The target is a cytoplasmic protein from Desulfobacterales, possibly just one domain of it.

Target sequence: MNENQRLNDIDFSVDRNNLYREVMYTDLKVASIKKLVPINQDGSDDKSRPTVFIGETQLMTPGGPLPIHAHLEADTFEKAMDNFPRAMEQSFREMVATLQRMQQEQEKEERESSRIIVPGR

Starting minibinder: SRRRRRFLRRKRRLLRRLRRVLRRMRRRGAQPEFIRQAERMLRKMKESDDVELMELIVAFFEVFQ

Structure prediction before any mutation:
Amino acid sequence: MNENQRLNDIDFSVDRNNLYREVMYTDLKVASIKKLVPINQDGSDDKSRPTVFIGETQLMTPGGPLPIHAHLEADTFEKAMDNFPRAMEQSFREMVATLQRMQQEQEKEERESSRIIVPGR
Amino acid sequence: SRRRRRFLRRKRRLLRRLRRVLRRMRRRGAQPEFIRQAERMLRKMKESDDVELMELIVAFFEVFQ
Repeated sequence: MNENQRLNDIDFSVDRNNLYREVMYTDLKVASIKKLVPINQDGSDDKSRPTVFIGETQLMTPGGPLPIHAHLEADTFEKAMDNFPRAMEQSFREMVATLQRMQQEQEKEERESSRIIVPGR
Repeated sequence: SRRRRRFLRRKRRLLRRLRRVLRRMRRRGAQPEFIRQAERMLRKMKESDDVELMELIVAFFEVFQ
């Protein structure tokens, strides 16, 4: 396998049947909401597909900002804002659960690694 | 009531835990933005009745301290 085969495995084609106009809204504090308005190939609105809202916030860590995202169950921007806190809370819960599992696995691996017997000491 | 007392005790314990983490972060010279976030979340926890969310906040900072 060479460089040409790797490039042939990656599809860089635009999915012309799945285009959106993306608009970002922010309160300059906690909330970022992406509104994804479906469009046709010519850029006009595609009213046959629903608008999608995605919420994002950032948490600071020692390694820098950590974004958390969630789809917002909403058909209007006002409902997206109403649902944003609960969606971010749920994404936060899932992220913390993941972090705790990773920490538990690291501690388990460290204990198993430290069970090497050292003769004569 | 017993439920109210249990809630208040649990909230006090969680606040103490986050204050301990915050003191440790300040002592170690953690990033100012990380410290400010912990300070903001501590203030929100004081005003909150959502103990489950408080537990997650404390866990988050305990992982990254």

All structures and binding effects described here are inferred by computation, not observed in experiments.

Grafting Met41→Tyr onto the starting design, our current lead, is predicted to loosen its grip on the target. This position in the binder's second helix only grazes the target's Leu59, with either side chain. The ring adds bulk without adding packing, though the contacts do not explain the loss.

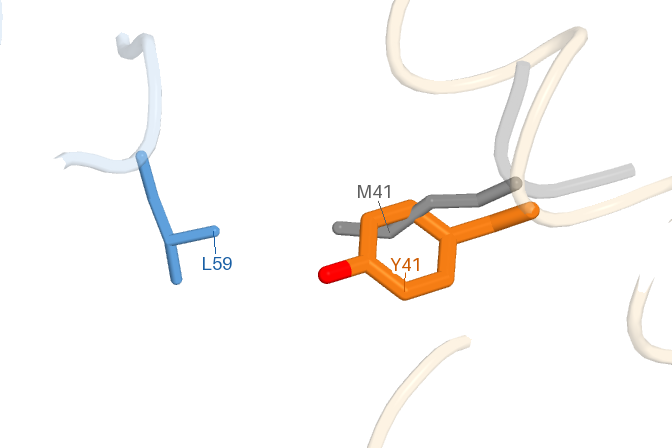
Met41→Tyr near the target's Leu59, with the old side chain gray, the new one orange and target residues blue. Each close-up shows one of several predicted models, with close polar atoms joined by dashes; the description keeps to bonds found in a majority of the models.

The Phe34→Ser variant loses a great deal of predicted affinity. Phe34, also in the second helix, lies against the target's Met60, Thr61 and Pro62, where a strand runs into a loop. With serine, no reliable binding pose emerges. A small polar side chain probably cannot replace the broad nonpolar face of the ring.

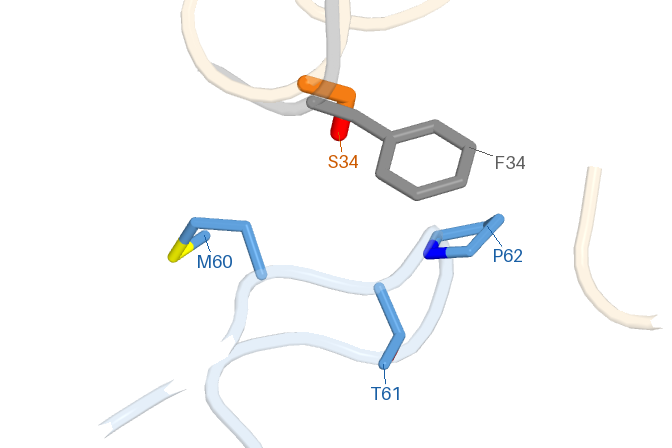
Phe34→Ser, laid onto the earlier pose, with the target's Met60, Thr61 and Pro62.

For Phe34→Trp + Phe60→Leu, the computed call is much worse. Phe60, in the binder's third helix, reaches both Leu59 on the target's strand and Phe92 and Met95 on its helix. Both replacements are hydrophobic, yet the complex can no longer be modelled with confidence. Shape may matter as much as greasiness, but either change could be responsible.

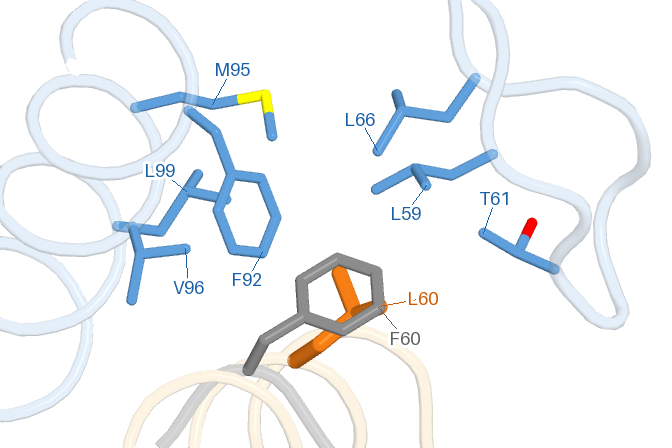
Phe60→Leu among target residues including Leu59, Phe92 and Met95.

Adding Glu33→Lys + Phe60→Arg to the current lead is expected to weaken its hold greatly. The pair reverses the charge of a second-helix residue resting on the target's Met60 and puts a charge where Phe60 meets nonpolar side chains. The pose becomes uncertain. Burying arginine is a plausible cost, although it is not tested alone.

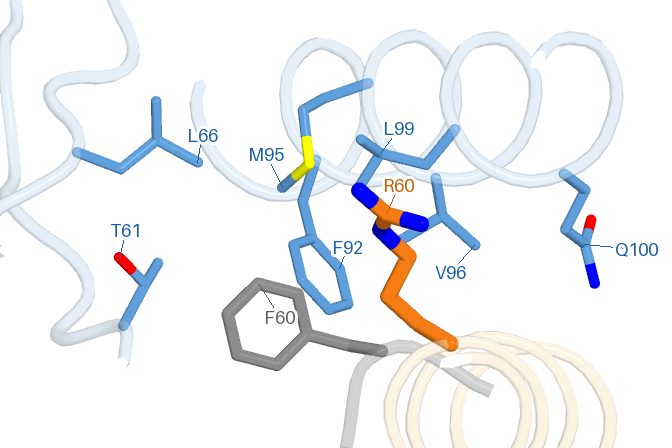
Phe60→Arg, laid onto the earlier pose, near target residues including Phe92, Met95 and Val96.

The Ala59→Arg variant keeps about the same predicted affinity. Both side chains at this third-helix position touch the target's Gln100, and the binder's Phe60 picks up a contact with the target's Leu99. There seems to be room for a long polar residue, but no clear reward. Ala59 stays.

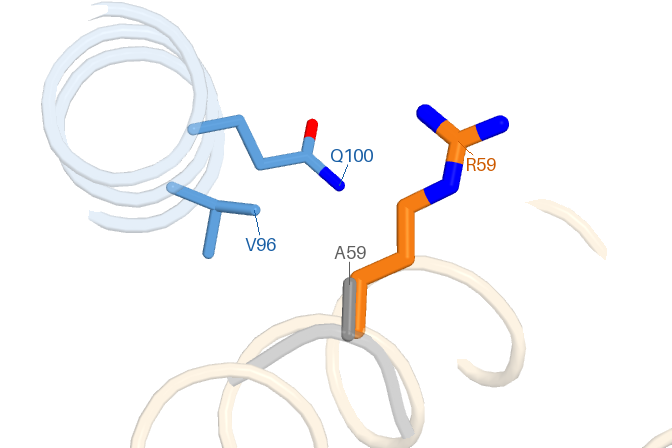
Ala59→Arg beside the target's Val96 and Gln100.

With Arg2→Met + Phe61→Tyr, the prediction is better. Neither position, in the binder's first and third helices respectively, makes lasting contact with the target before or after, so the contacts offer no explanation. Both changes are carried forward in the current lead.

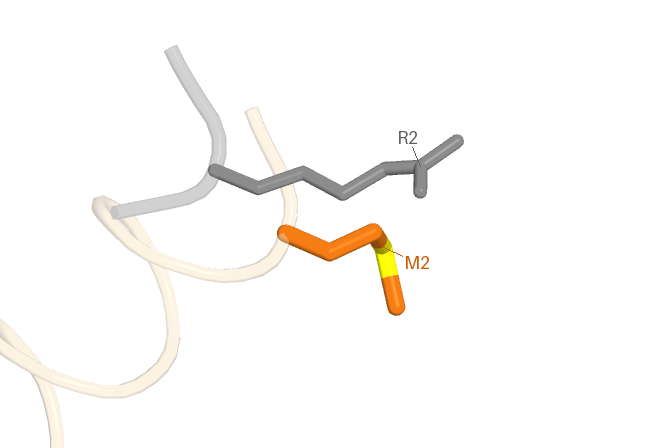
Arg2→Met, with no target residue close enough to draw.

Introducing Glu33→Arg + Ile57→Leu loosens the modelled grip sharply. Arg33 still meets the target's Met60, and Leu57, in the third helix, still meets its Phe92. Nearby, the binder's Leu53 loses Phe92, while its Gln31 and Phe60 gain packing on the target's Pro62 and Thr61. The interface appears to shift, but the cost cannot be assigned to one change.

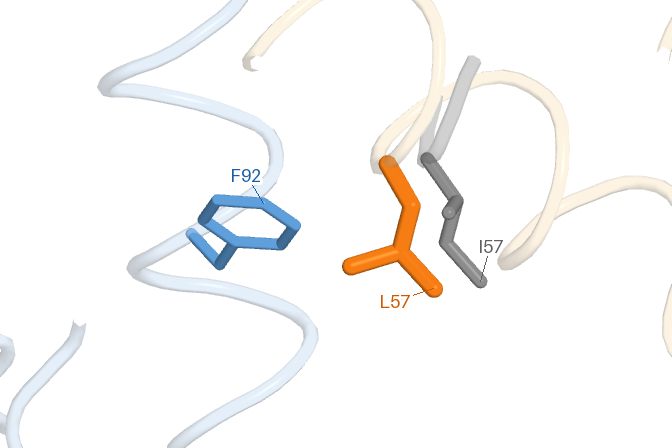
Ile57→Leu against the target's Phe92.

The Phe34→Tyr + Gln37→Val variant is predicted to lose much of its affinity. Tyrosine keeps the ring's contacts with the target's Met60, Thr61 and Pro62. Gln37, in the second helix, packs against the target's Leu59 and Met60 and hydrogen-bonds to the Met60 backbone; valine retains only the Met60 packing. The missing bond is a likely cost, though the new hydroxyl at position 34 may also matter.

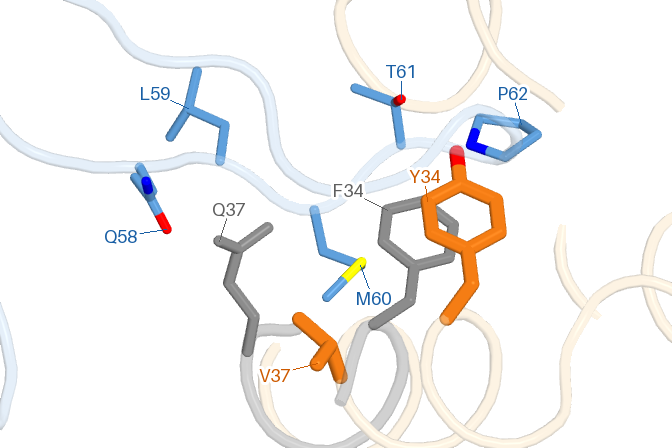
Phe34→Tyr + Gln37→Val along the target's Gln58 to Pro62.

Gln37→Val + Leu56→Met is computed to be far worse. Valine again lacks the amide for the backbone bond, while methionine replaces a third-helix leucine lying on the target's Arg93 and Val96. No dependable pose is found, so the contacts cannot separate the two effects.

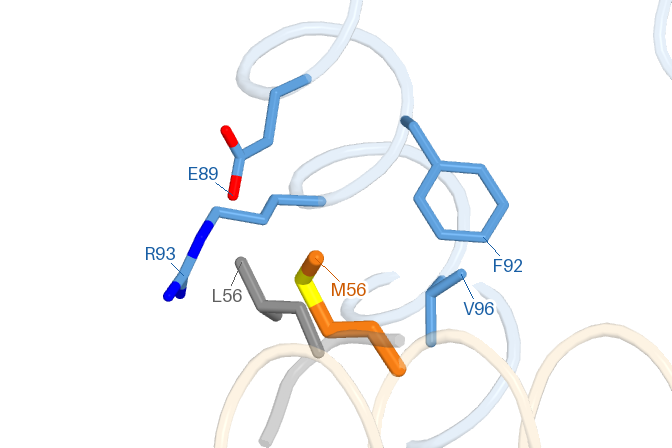
Leu56→Met near the target's Glu89, Phe92, Arg93 and Val96.

Grafting Gln37→Met + Leu56→Trp onto the current lead weakens its predicted hold. Met37 preserves packing on the target's Leu59 and Met60, but not the hydrogen bond. Trp56 adds the target's Phe92 and Ala97 to leucine's partners. The binder's Glu52 also forms a salt bridge with the target's Arg93, and its Gln31 packs against the target's Pro62. A wider contact surface evidently does not guarantee a better design.

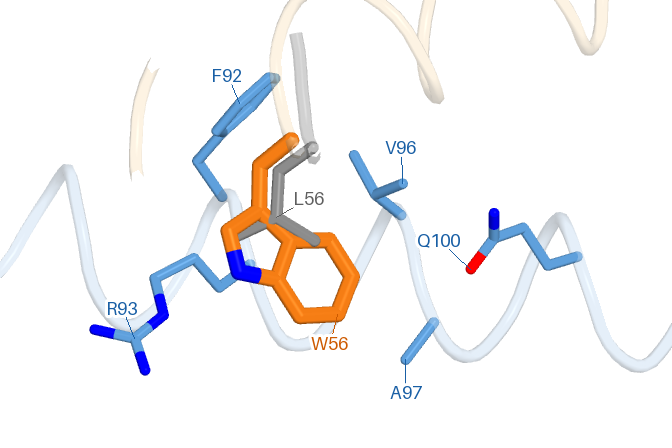
Leu56→Trp over target residues including Phe92, Arg93, Val96 and Ala97.

The Gln31→Val + Gln37→Ile variant suffers a large drop in predicted affinity. Gln31, in a binder loop, hydrogen-bonds to the backbone of the target's Pro62, as Gln37 does to that of Met60. Neither replacement side chain can make such a bond, and the binder has no trustworthy placement. These polar links may help hold it in register.

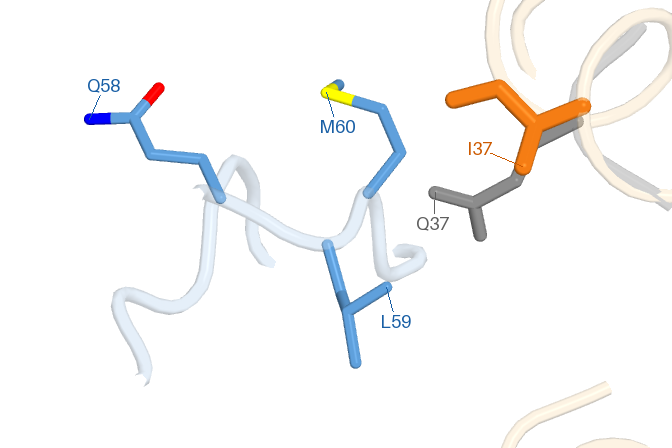
Gln37→Ile, laid onto the earlier pose, with the target's Gln58, Leu59 and Met60.

For Ile57→Val + Phe64→His, the computed call is worse. Val57 still touches the target's Phe92, and His64, near the end of the third helix, keeps phenylalanine's contacts with the target's Thr61 and Pro62. The partners are the same, but both replacements offer less nonpolar surface, which may account for the loss.

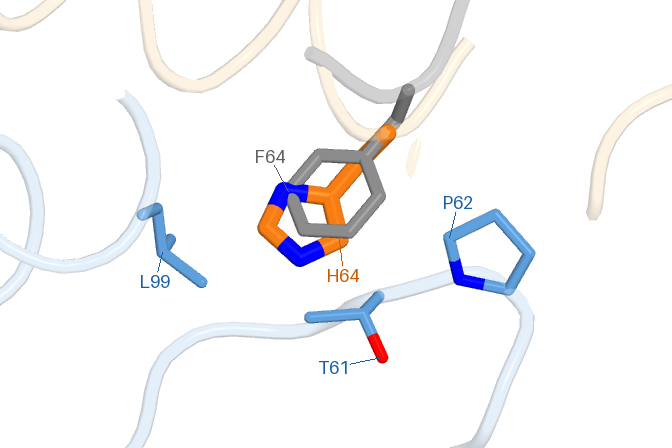
Phe64→His near the target's Thr61, Pro62 and Leu99.

Adding Arg24→Gln + Val63→Ile to the current lead is predicted to improve its grip. Position 24, in the first helix, has no persistent target contact in either form. In the third helix, Val63 only brushes the target's Leu99 and Gln103, whereas the longer isoleucine packs against Leu99. That contact may help, although the pair does not isolate it. Both changes join the current lead.

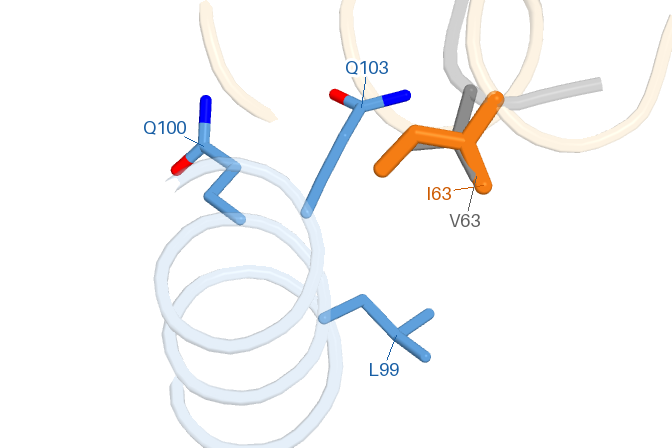
Val63→Ile beside the target's Leu99, Gln100 and Gln103.

The Ile63→Glu variant loses predicted affinity. Glutamate gives up the packing on the target's Leu99 and just skims its Gln103. A carboxylate is a poor partner for leucine, and this single change suggests that the position prefers a nonpolar side chain.

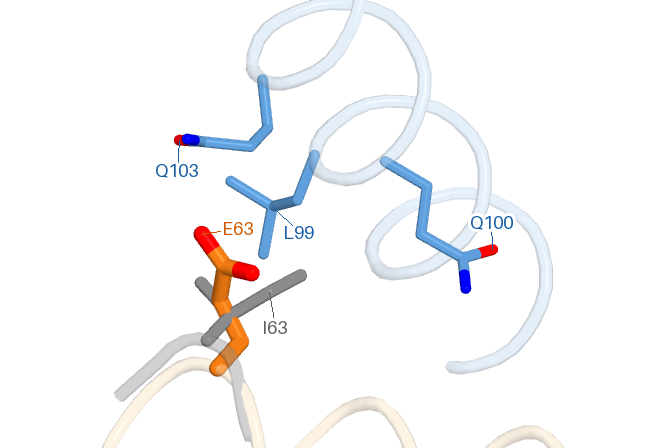
Ile63→Glu near the target's Leu99, Gln100 and Gln103.

With Phe34→Met + Ile57→Val, the prediction is much worse. Met34 still reaches the target's Met60, Thr61 and Pro62, and Val57 its Phe92, so the contacts alone do not show why. A flexible chain may fit less snugly than the flat ring, and valine is a carbon short of isoleucine.

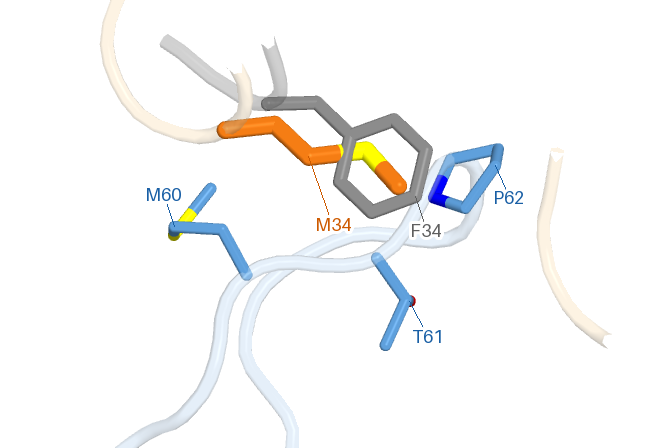
Phe34→Met against the target's Met60, Thr61 and Pro62.

Introducing Leu56→Ala into the current lead tightens its modelled grip. Although smaller, alanine keeps the contacts with the target's Arg93 and Val96 and adds Phe92. The binder's Lys44 also gains a salt bridge with the target's Glu89. Less bulk may let the helices settle closer, consistent with the poorer showing of the pairs containing Met56 or Trp56. Ala56 is carried forward.

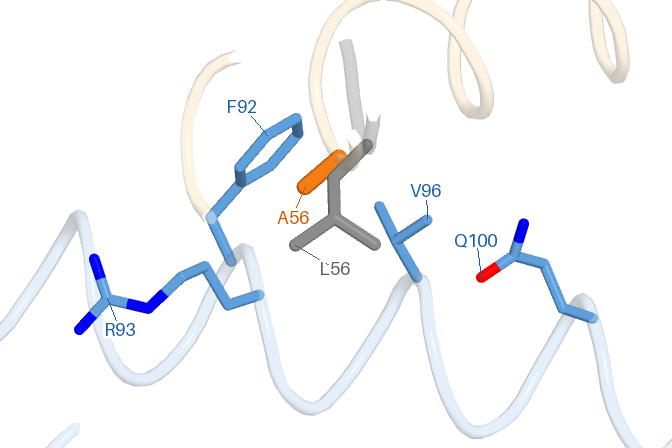
Leu56→Ala with the target's Phe92, Arg93, Val96 and Gln100.

The Ala59→Gln + Ile63→Phe variant roughly keeps its predicted affinity. Gln59 touches the target's Gln100, as alanine does. Phe63 packs against the target's Leu99 and Gln103, which Ile63 only grazes in the current lead. The fuller contact brings no clear benefit, and neither change is kept.

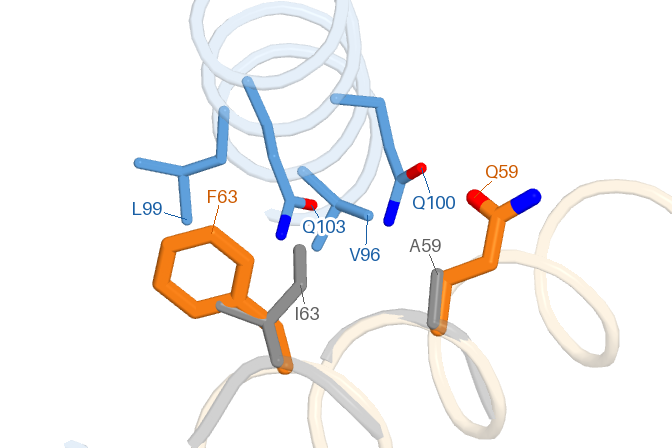
Ala59→Gln + Ile63→Phe beside the target's Val96, Leu99, Gln100 and Gln103.

The best design overall therefore carries Arg2→Met + Arg24→Gln + Leu56→Ala + Phe61→Tyr + Val63→Ile. It is predicted to bind far better than the starting design, with a confidently modelled interface.

Final sequence: SMRRRRFLRRKRRLLRRLRRVLRQMRRRGAQPEFIRQAERMLRKMKESDDVELMEAIVAFYEIFQ

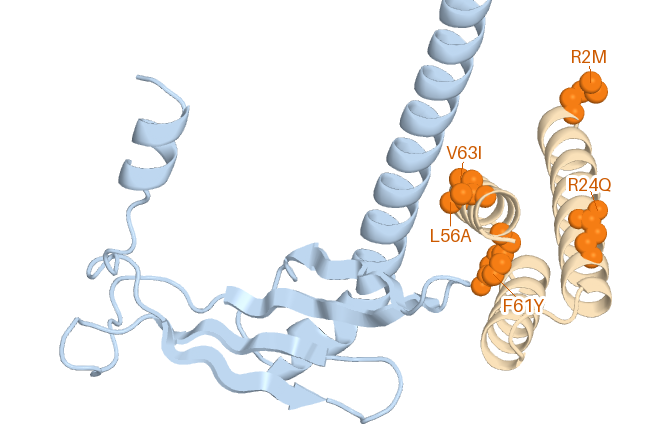
The final complex, with the target pale blue, the binder pale orange and side chains that differ from the start as orange spheres.

Along the target's Leu59 to Pro62, the predictions favor a binder with phenylalanine at position 34 and glutamines at 31 and 37 to hydrogen-bond with the backbone, alongside Glu33. Against the target's helix, they favor nonpolar Leu53 and Ile57 on Phe92, with the binder's Phe60 and Phe64 spanning both surfaces. Most of these preferences rest on paired changes or on contacts alone, and so are less certain than those tested singly.

The predictions also favor a small residue at binder position 56 and a nonpolar one at 63, while 59 tolerates long polar side chains. In the final model, the binder's Lys44 and Asp50 form salt bridges with the target's Glu89 and Arg93, though Asp50 also sits near the like-charged Glu89. The changes to avoid, on this computed evidence, are replacing the interface phenylalanines, giving up the glutamines' backbone bonds, adding bulk at 41 or 56, and placing charge at 60 or 63.